# Reading a nanobody's interface with regulator of ribonuclease activity B

The starting design is a 126-residue nanobody that sets all three of its binding loops against regulator of ribonuclease activity B from Pseudomonas. The structures and outcomes here come from computational prediction, so real binding may differ.

Target sequence: MAILEDLMNQVPTDIDVLISLDAQGDNFNTQRDVDFVFYAKALHQGEAAVGFINDFRFGTAKLETVSEEQHRILVTIHSQITQEVILCLSGYMACLARLFDLDYDGWGCIAQRPT

Starting design: QVQLVESGGGLVQPGGSLRLSCVASGFPSSRFRYYTFGWFRQAPGKEREGLSRIGRGRSSTTSYSDSVKGRFTISRDNAKNTVYLQMNSLKPEDTAVYYCARIVFAGPGVPEFYYWGQGTQVTVSS

Computed backbone of the complex, before any changes:
Amino acid sequence: MAILEDLMNQVPTDIDVLISLDAQGDNFNTQRDVDFVFYAKALHQGEAAVGFINDFRFGTAKLETVSEEQHRILVTIHSQITQEVILCLSGYMACLARLFDLDYDGWGCIAQRPT
Amino acid sequence: QVQLVESGGGLVQPGGSLRLSCVASGFPSSRFRYYTFGWFRQAPGKEREGLSRIGRGRSSTTSYSDSVKGRFTISRDNAKNTVYLQMNSLKPEDTAVYYCARIVFAGPGVPEFYYWGQGTQVTVSS
């Protein structure tokens, strides 16, 4: 039930990001680098998640230790941001966070305007 | 949609303390804990400055600018849909309008988008 609640509440958050990009004139069909952010309390949890993502070439994952108990994971996927694609990717990221005991902190990208 | 209202500002002497509150609304309350928030300030004639950020999730990861690290503490109460900024050891240069924001595009190297509050004035003087 906890993961279902996470998935249900992630959808409105993802839609809010899409609305913000749309207001900037973004063309959702244009491919761009999309960044997904996680935090881990323990280094080994972050290393495990990075290893999984990079080994399966799901995207490119990087780990940065901010403090002894704060490790940032940045996962970059080159993708369009149509609603269906984003809801699938962001939902998968929420699941990964549960599997690796991470905190999923959302996603973002640079707006891709026509011309 | 998201509405943010700051309170708790006012006049305080140097060395004093204030606690700012930011109440979020305009969405189902269960959604609050999935948002990232931050505190910013803007002094007259200066650009708006990021002070602190608090992430979503169990860790509620925090970060601080060098100008306030050690003096200011950000926190959140998800049951009350409220973000706080505890400001200690206040100095005259802390005088500014303080803004709460919901931060969208929360990631390093990614341009951020903000939903801003109305602001609350903090004045530090003798």
């Amino acid at each position: 039930m906890a993961i279902l609640e996470d998935l249900m509440n992630q959808v409105p958050t993802d839609i809010d990001v899409l609305i913000s990009l749309d207001a900037q004139g973004d063309n959702f069909n244009t491919q761009r680098d999309v960044d997904f952010v996680f935090y881990a309390k323990a280094l080994h949890q972050g290393e495990a998640a990075v290893g999984f993502i990079n080994d399966f070439r799901f995207g490119t994952a990087k780990l940065e230790t901010v403090s002894e108990e704060q490790h940032r994971i940045l996962v970059t996927i080159h993708s369009q941001i149509t609603q269906e694609v984003i809801l699938c990717l962001s939902g998968y990221m929420a699941c990964l966070a549960r599997l690796f005991d991470l905190d999923y902190d959302g996603w973002g990208c640079i707006a891709q305007r026509p011309t | 949609q998201v509405q943010l209202v700051e309170s708790g500002g006012g006049l305080v002497q140097p060395g004093g303390s204030l606690r700012l509150s930011c109440v979020a609304s305009g969405f189902p309350s269960s959604r609050f804990r999935y948002y990232t928030f931050g505190w910013f300030r803007q002094a007259p004639g200066k650009e708006r400055e990021g002070l602190s950020r608090i992430g979503r999730g169990r860790s509620s990861t925090t970060s601080y600018s060098d100008s306030v690290k050690g003096r200011f503490t950000i926190s959140r109460d998800n049951a009350k849909n409220t973000v706080y900024l505890q400001m200690n050891s206040l100095k005259p240069e802390d005088t500014a309008v303080y803004y709460c924001a919901r931060i969208v595009f929360a990631g390093p190297g990614v341009p951020e988008f903000y939903y801003w509050g109305q602001g609350t004035q903090v004045t530090v003087s003798s």

Residues are numbered sequentially along each chain, without an antibody numbering scheme. CDR1 lies on a helical part of the target, where binder R33 pairs with target E5 and binder Y34 hydrogen-bonds to target D6. CDR2 brings R56 and R58 to the target's acidic stretch of D101, D103 and D105. In CDR3, R102 pairs with target D16, while V104 and F105 rest on target V17.

## CDR2 and the acidic stretch

The G57->Q variant and the starting design are predicted to bind about equally well. Glycine only grazes target D103, whereas glutamine hydrogen-bonds to the backbone of target Y104. However, binder R58 loses its backbone hydrogen bond to D103 and sits near the target's positive R98. Gain and loss may cancel, and the starting design stays.

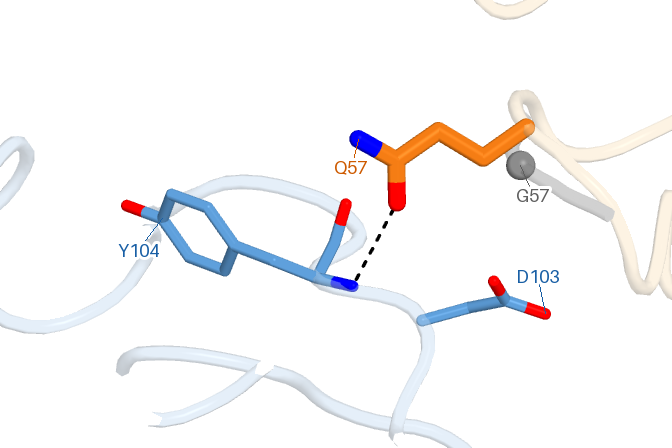
G57->Q beside target D103 and Y104, with the old side chain in gray, the new one in orange and target residues in blue. Dashes in these pictures mark polar contacts in a single prediction; the description keeps to bonds found in a majority of the models.

Introduced into this binder, G55->L/R58->Q is a predicted setback. The variant cannot be placed reliably, leaving only the old contacts as a guide. Glutamine cannot make R58's salt bridges to target D101 and D103, and leucine may crowd the spot where G55 brushes target D105. Either could be responsible.

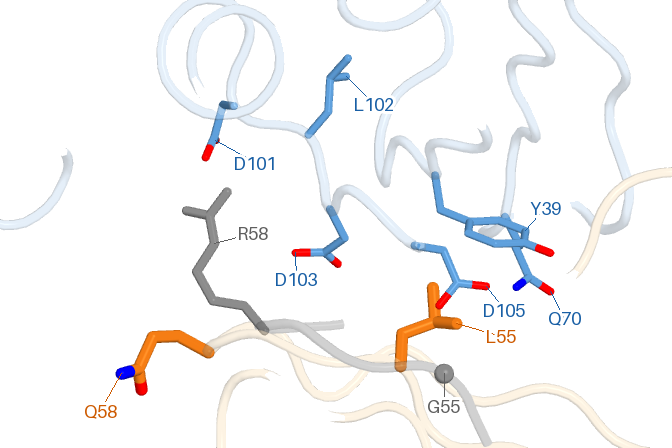
G55->L/R58->Q, with target residues including D101, D103 and D105.

Against the target, R31->G/T61->V is expected to perform on par with the starting design. Valine, similar in shape to threonine, keeps the packing on target Y39 and Q70, which suggests the hydroxyl is dispensable. In CDR1, glycine gives up R31's contact with target P12, while binder Y35 gains one with target T13. Neither substitution is kept.

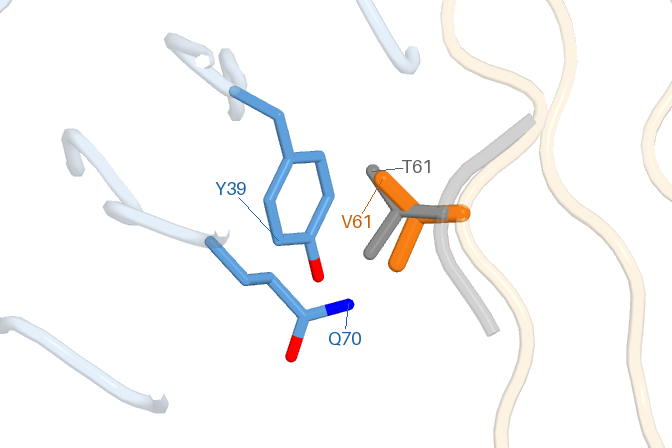
T61->V beside target Y39 and Q70.

For predicted binding, S59->R is beneficial. Serine leans on target K41 and hydrogen-bonds to target D103. Arginine keeps the K41 contact and the backbone bond to D103, then adds salt bridges to target D101 and D103 and a hydrogen bond to D101's backbone. A long, positive side chain seems well matched to these neighboring acids. This becomes the best design so far, and R59 carries forward.

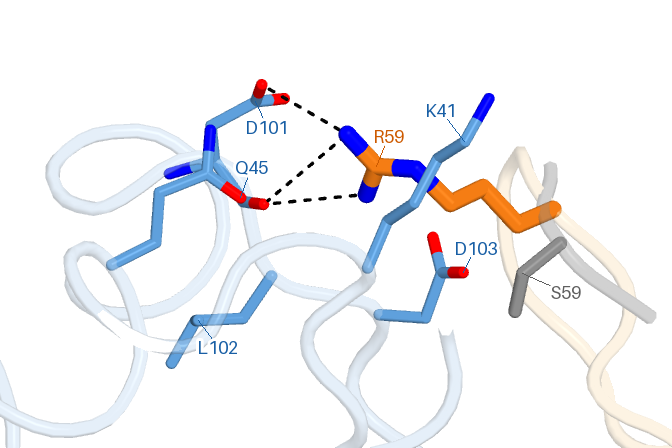
S59->R among target K41, Q45, D101, L102 and D103.

## Packing in CDR3, charges in CDR1 and CDR2

Following P111->N, the binder is predicted to hold the target more weakly than the best design so far. This CDR3 proline sits against target I110, whereas asparagine only skims target Q24. Over in CDR2, a salt bridge from binder R53 to target D105 also disappears. In this setting, proline may supply both nonpolar contact and a useful loop shape.

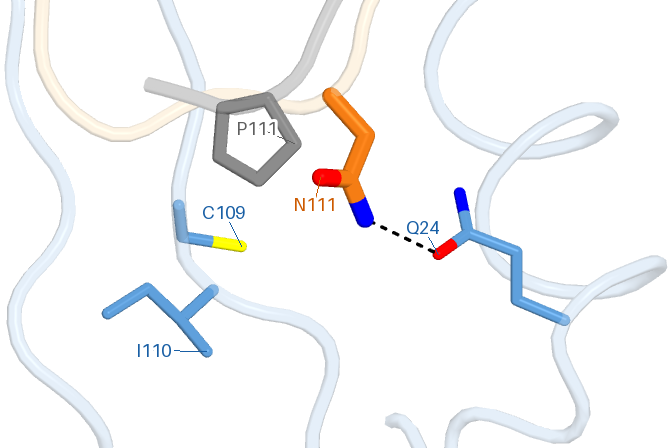
P111->N near target Q24, C109 and I110.

Carrying R56->N/P111->Y, the nanobody is expected to be a far weaker binder, and its position on the target becomes uncertain. R56 lies along target Y104 and D105 and hydrogen-bonds with both, a span that short, neutral asparagine is unlikely to cover. Tyrosine also replaces the proline on target I110, so the two effects cannot be separated.

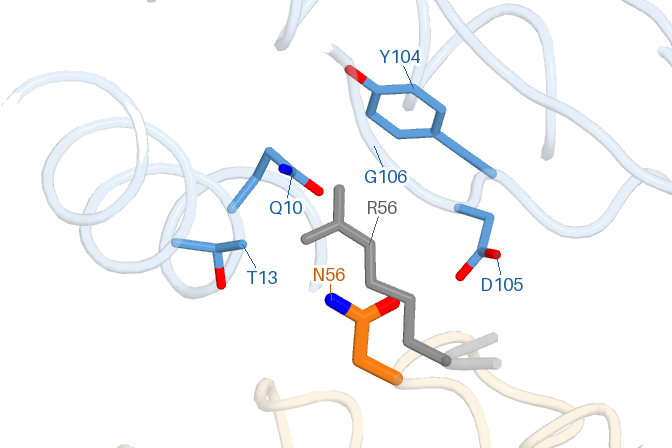
R56->N with target Q10, T13, Y104, D105 and G106.

Next to the best design so far, the F113->L variant binds more weakly in the prediction. The CDR3 phenylalanine covers both S20 and Q24 on a target helix, while leucine reaches only S20. Binder V110 also loses contact with target D35. Leucine apparently gives up surface without offering a new interaction in return.

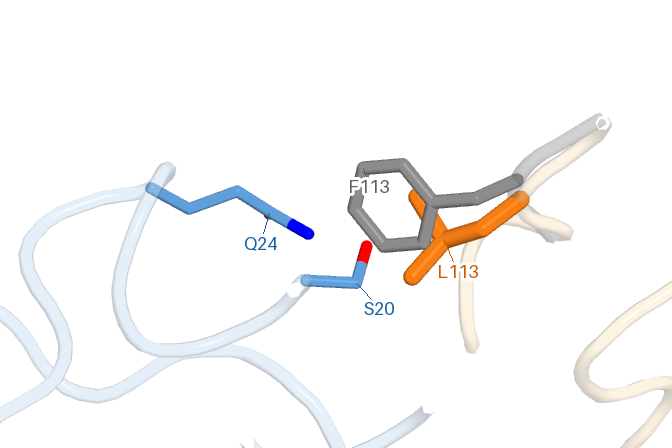
F113->L beside target S20 and Q24.

In CDR1, R31->I/R33->D is a large setback for computed binding. No dependable arrangement of the complex emerges. The original arginines contact target P12 and E5, and aspartate at 33 would turn the attraction to E5 into repulsion. Since an earlier design tolerates losing R31, charge reversal is the likelier cause, though it is not tested alone.

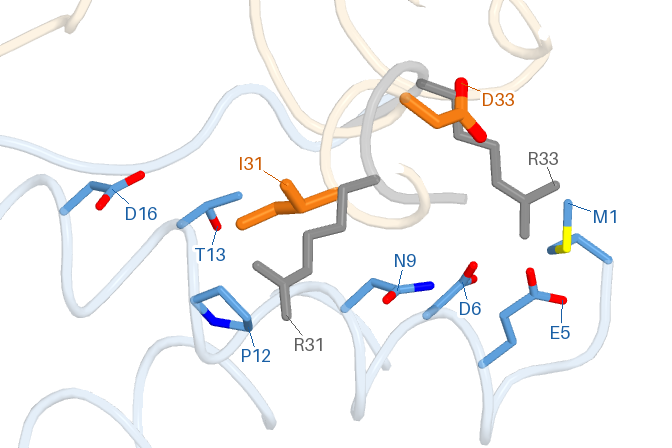
R31->I/R33->D, with target residues including E5, D6, N9 and P12.

Back in CDR2, the G55->E/R59->K variant is predicted to perform far worse than the best design so far. Its placement is too uncertain to read new contacts. Glutamate would put a negative charge near target D105. Lysine keeps R59's charge but lacks the broad, branched tip that may help arginine engage target D101 and D103 together. Both could contribute.

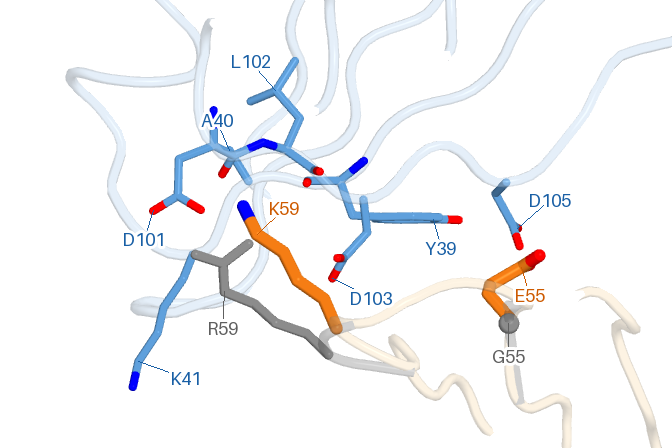
G55->E/R59->K laid onto the earlier design's pose, with target residues including K41, D101, D103 and D105.

For modelled binding, R53->K/T61->L is harmful. Leucine retains the contacts with target Y39 and Q70, but lysine loses R53's salt bridge to target D105 and finds no lasting partner. Binder T36 also loses its hydrogen bond to D105, and binder R56 its packing on target Y104 and D105. The losses point toward position 53, although the bulkier leucine could also shift the loop.

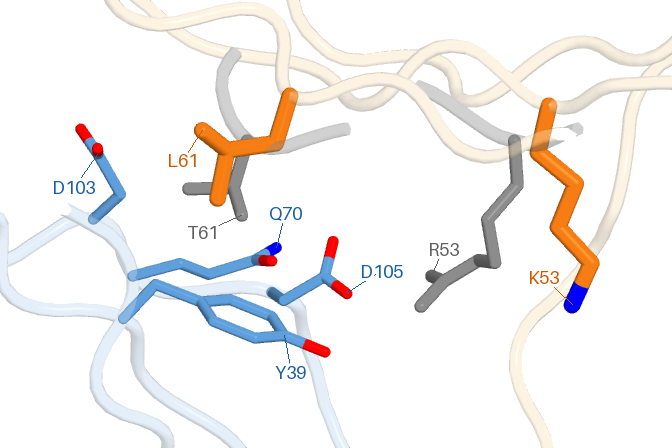
R53->K/T61->L with target Y39, Q70, D103 and D105.

Following R56->W alone, the nanobody is expected to bind far more weakly. The prediction offers no trustworthy bound structure. Tryptophan is large but rigid and uncharged, so it probably cannot follow arginine's path along target D105 to the backbone of target Y104. The design with only S59->R remains the best so far.

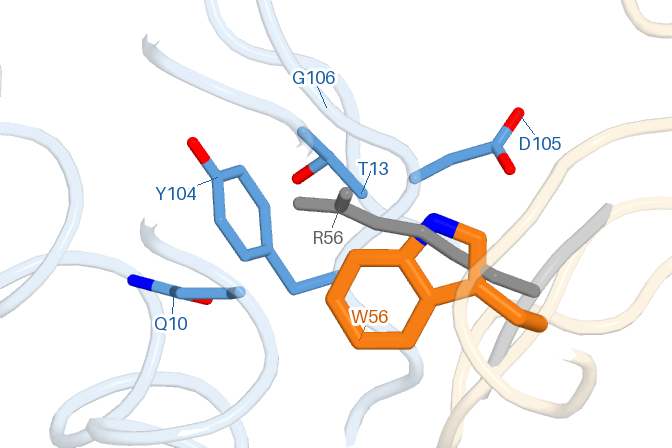
R56->W laid onto the earlier design's pose, with target Q10, T13, Y104, D105 and G106.

## CDR3 and the target's strands

Carrying P111->G, the design is a weaker binder by prediction. Glycine loses the packing on target I110 and merely brushes target C109. Two CDR2 salt bridges go as well, from R53 to target D105 and from R59 to target D103. As with asparagine, a more flexible CDR3 may unsettle how the whole binder sits.

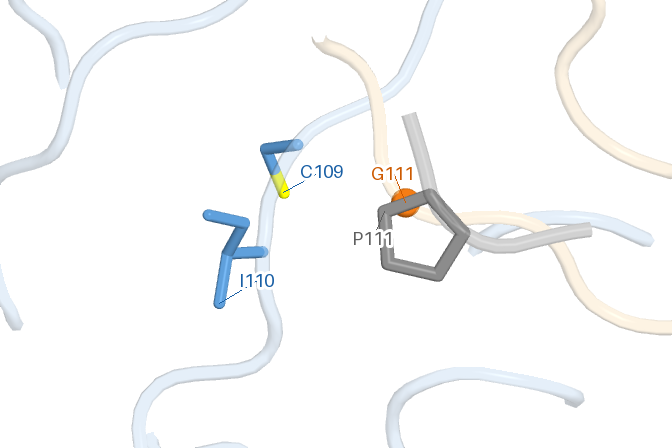
P111->G beside target C109 and I110.

Compared with the best design so far, the G109->R variant is predicted to bind far more tightly. Glycine has no stable contact here, while arginine forms a salt bridge with D35 on a target strand and lies against target I110. Binder A106 also settles onto target V37 and G106 and makes a backbone-to-backbone hydrogen bond with target W107. A few contacts elsewhere are lost, but the new charge pair seems to anchor the loop. R109 joins R59 in the new best design so far.

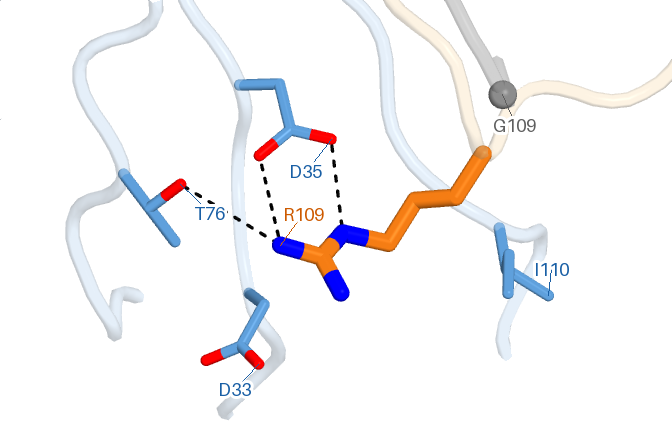
G109->R among target D33, D35, T76 and I110.

## The target's helices and the surrounding contacts

Introduced into this updated binder, R59->S/F105->K is a major predicted setback. Returning to serine removes R59's salt bridges to target D101 and D103, undoing an earlier gain. Lysine at 105 still touches target V17 and hydrogen-bonds to the backbone of target C109, but loses phenylalanine's packing on target G108. Putting a charge on this nonpolar patch probably adds to the cost, though its share is unknown.

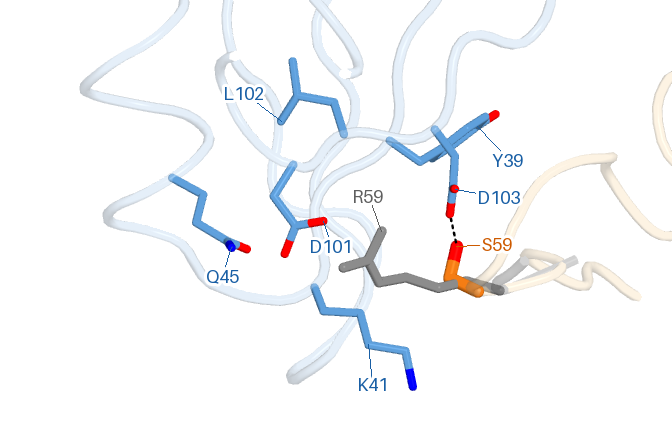
R59->S, with target residues including K41, D101 and D103.

Against the target, P111->N/F113->T is expected to outperform the best design so far. Threonine stays against target S20 and adds a hydrogen bond to it, which neither a phenylalanine nor a leucine side chain can offer. Asparagine makes only glancing contacts. Elsewhere, binder R33 switches from target E5 to D6, and binder R56 gains a hydrogen bond to target T13.

Why does P111->N fare differently here? With R109 lying on target I110, the proline no longer has a stable contact, so replacing it may cost less. Neither substitution is tested alone in this background, and both carry forward.

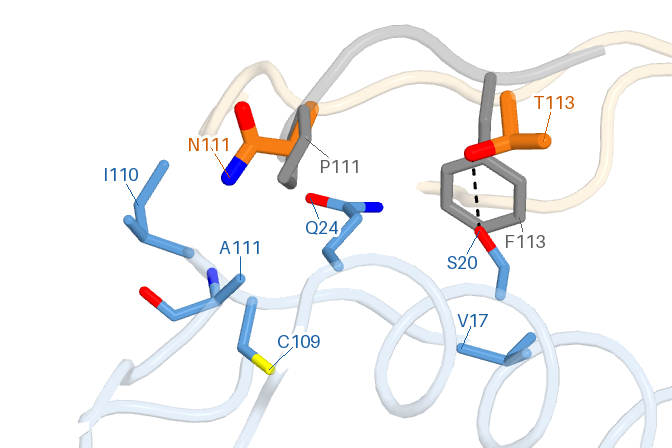
P111->N/F113->T with target V17, S20, Q24, C109, I110 and A111.

For predicted binding, Y34->H/T61->S is very harmful. Histidine hydrogen-bonds to target N9 but loses tyrosine's hydrogen bond and packing with target D6. Serine, a methyl group smaller than threonine, hardly reaches target Y39 and Q70. Shortening both side chains may loosen CDR1 and CDR2 at once, and the pair is dropped.

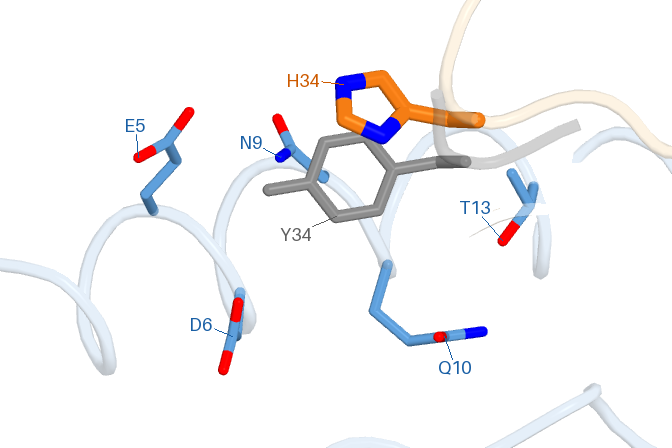
Y34->H with target E5, D6, N9, Q10 and T13.

## The interface as a whole

The best design overall carries S59->R/G109->R/P111->N/F113->T. It is predicted to bind far better than the starting design, with a confidently modelled interface.

Final design: QVQLVESGGGLVQPGGSLRLSCVASGFPSSRFRYYTFGWFRQAPGKEREGLSRIGRGRRSTTSYSDSVKGRFTISRDNAKNTVYLQMNSLKPEDTAVYYCARIVFAGPRVNETYYWGQGTQVTVSS

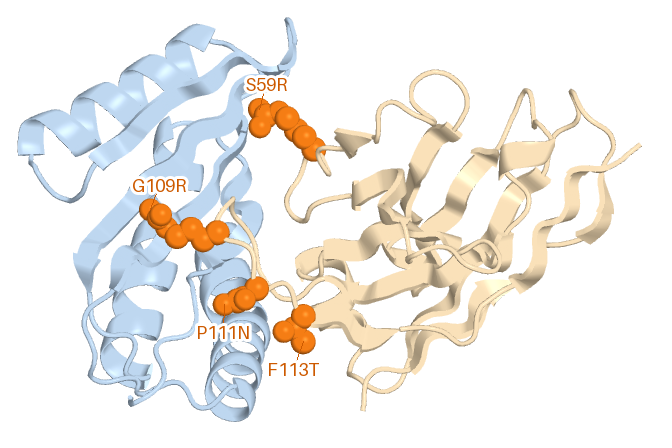
The whole final complex, with the target in pale blue, the binder in pale orange and side chains that differ from the start as orange spheres.

Above all, the predictions favor arginines facing the target's acidic patches. Single substitutions support binder R59 at target D101 and D103, binder R56 along target Y104 and D105, and binder R109, which pairs with both target D33 and D35 in the final complex. Paired substitutions suggest keeping binder R33, R53 and R58 too.

Around those charges, the favored binder has tyrosine at 34 for target D6, threonine or valine at 61 for target Y39 and Q70, and phenylalanine at 105 for target V17 and G108. Positions 111 and 113 appear to depend on context: proline and phenylalanine are preferred to the alternatives tried without R109, while the asparagine and threonine pair is preferred with it.

The predictions argue against tryptophan at 56. Less certainly, because these changes come in pairs, they also disfavor acids near the target's acids, bulk at 55, lysine in place of arginine at 53 or 59, a charge at 105, and shorter side chains at 34 and 61.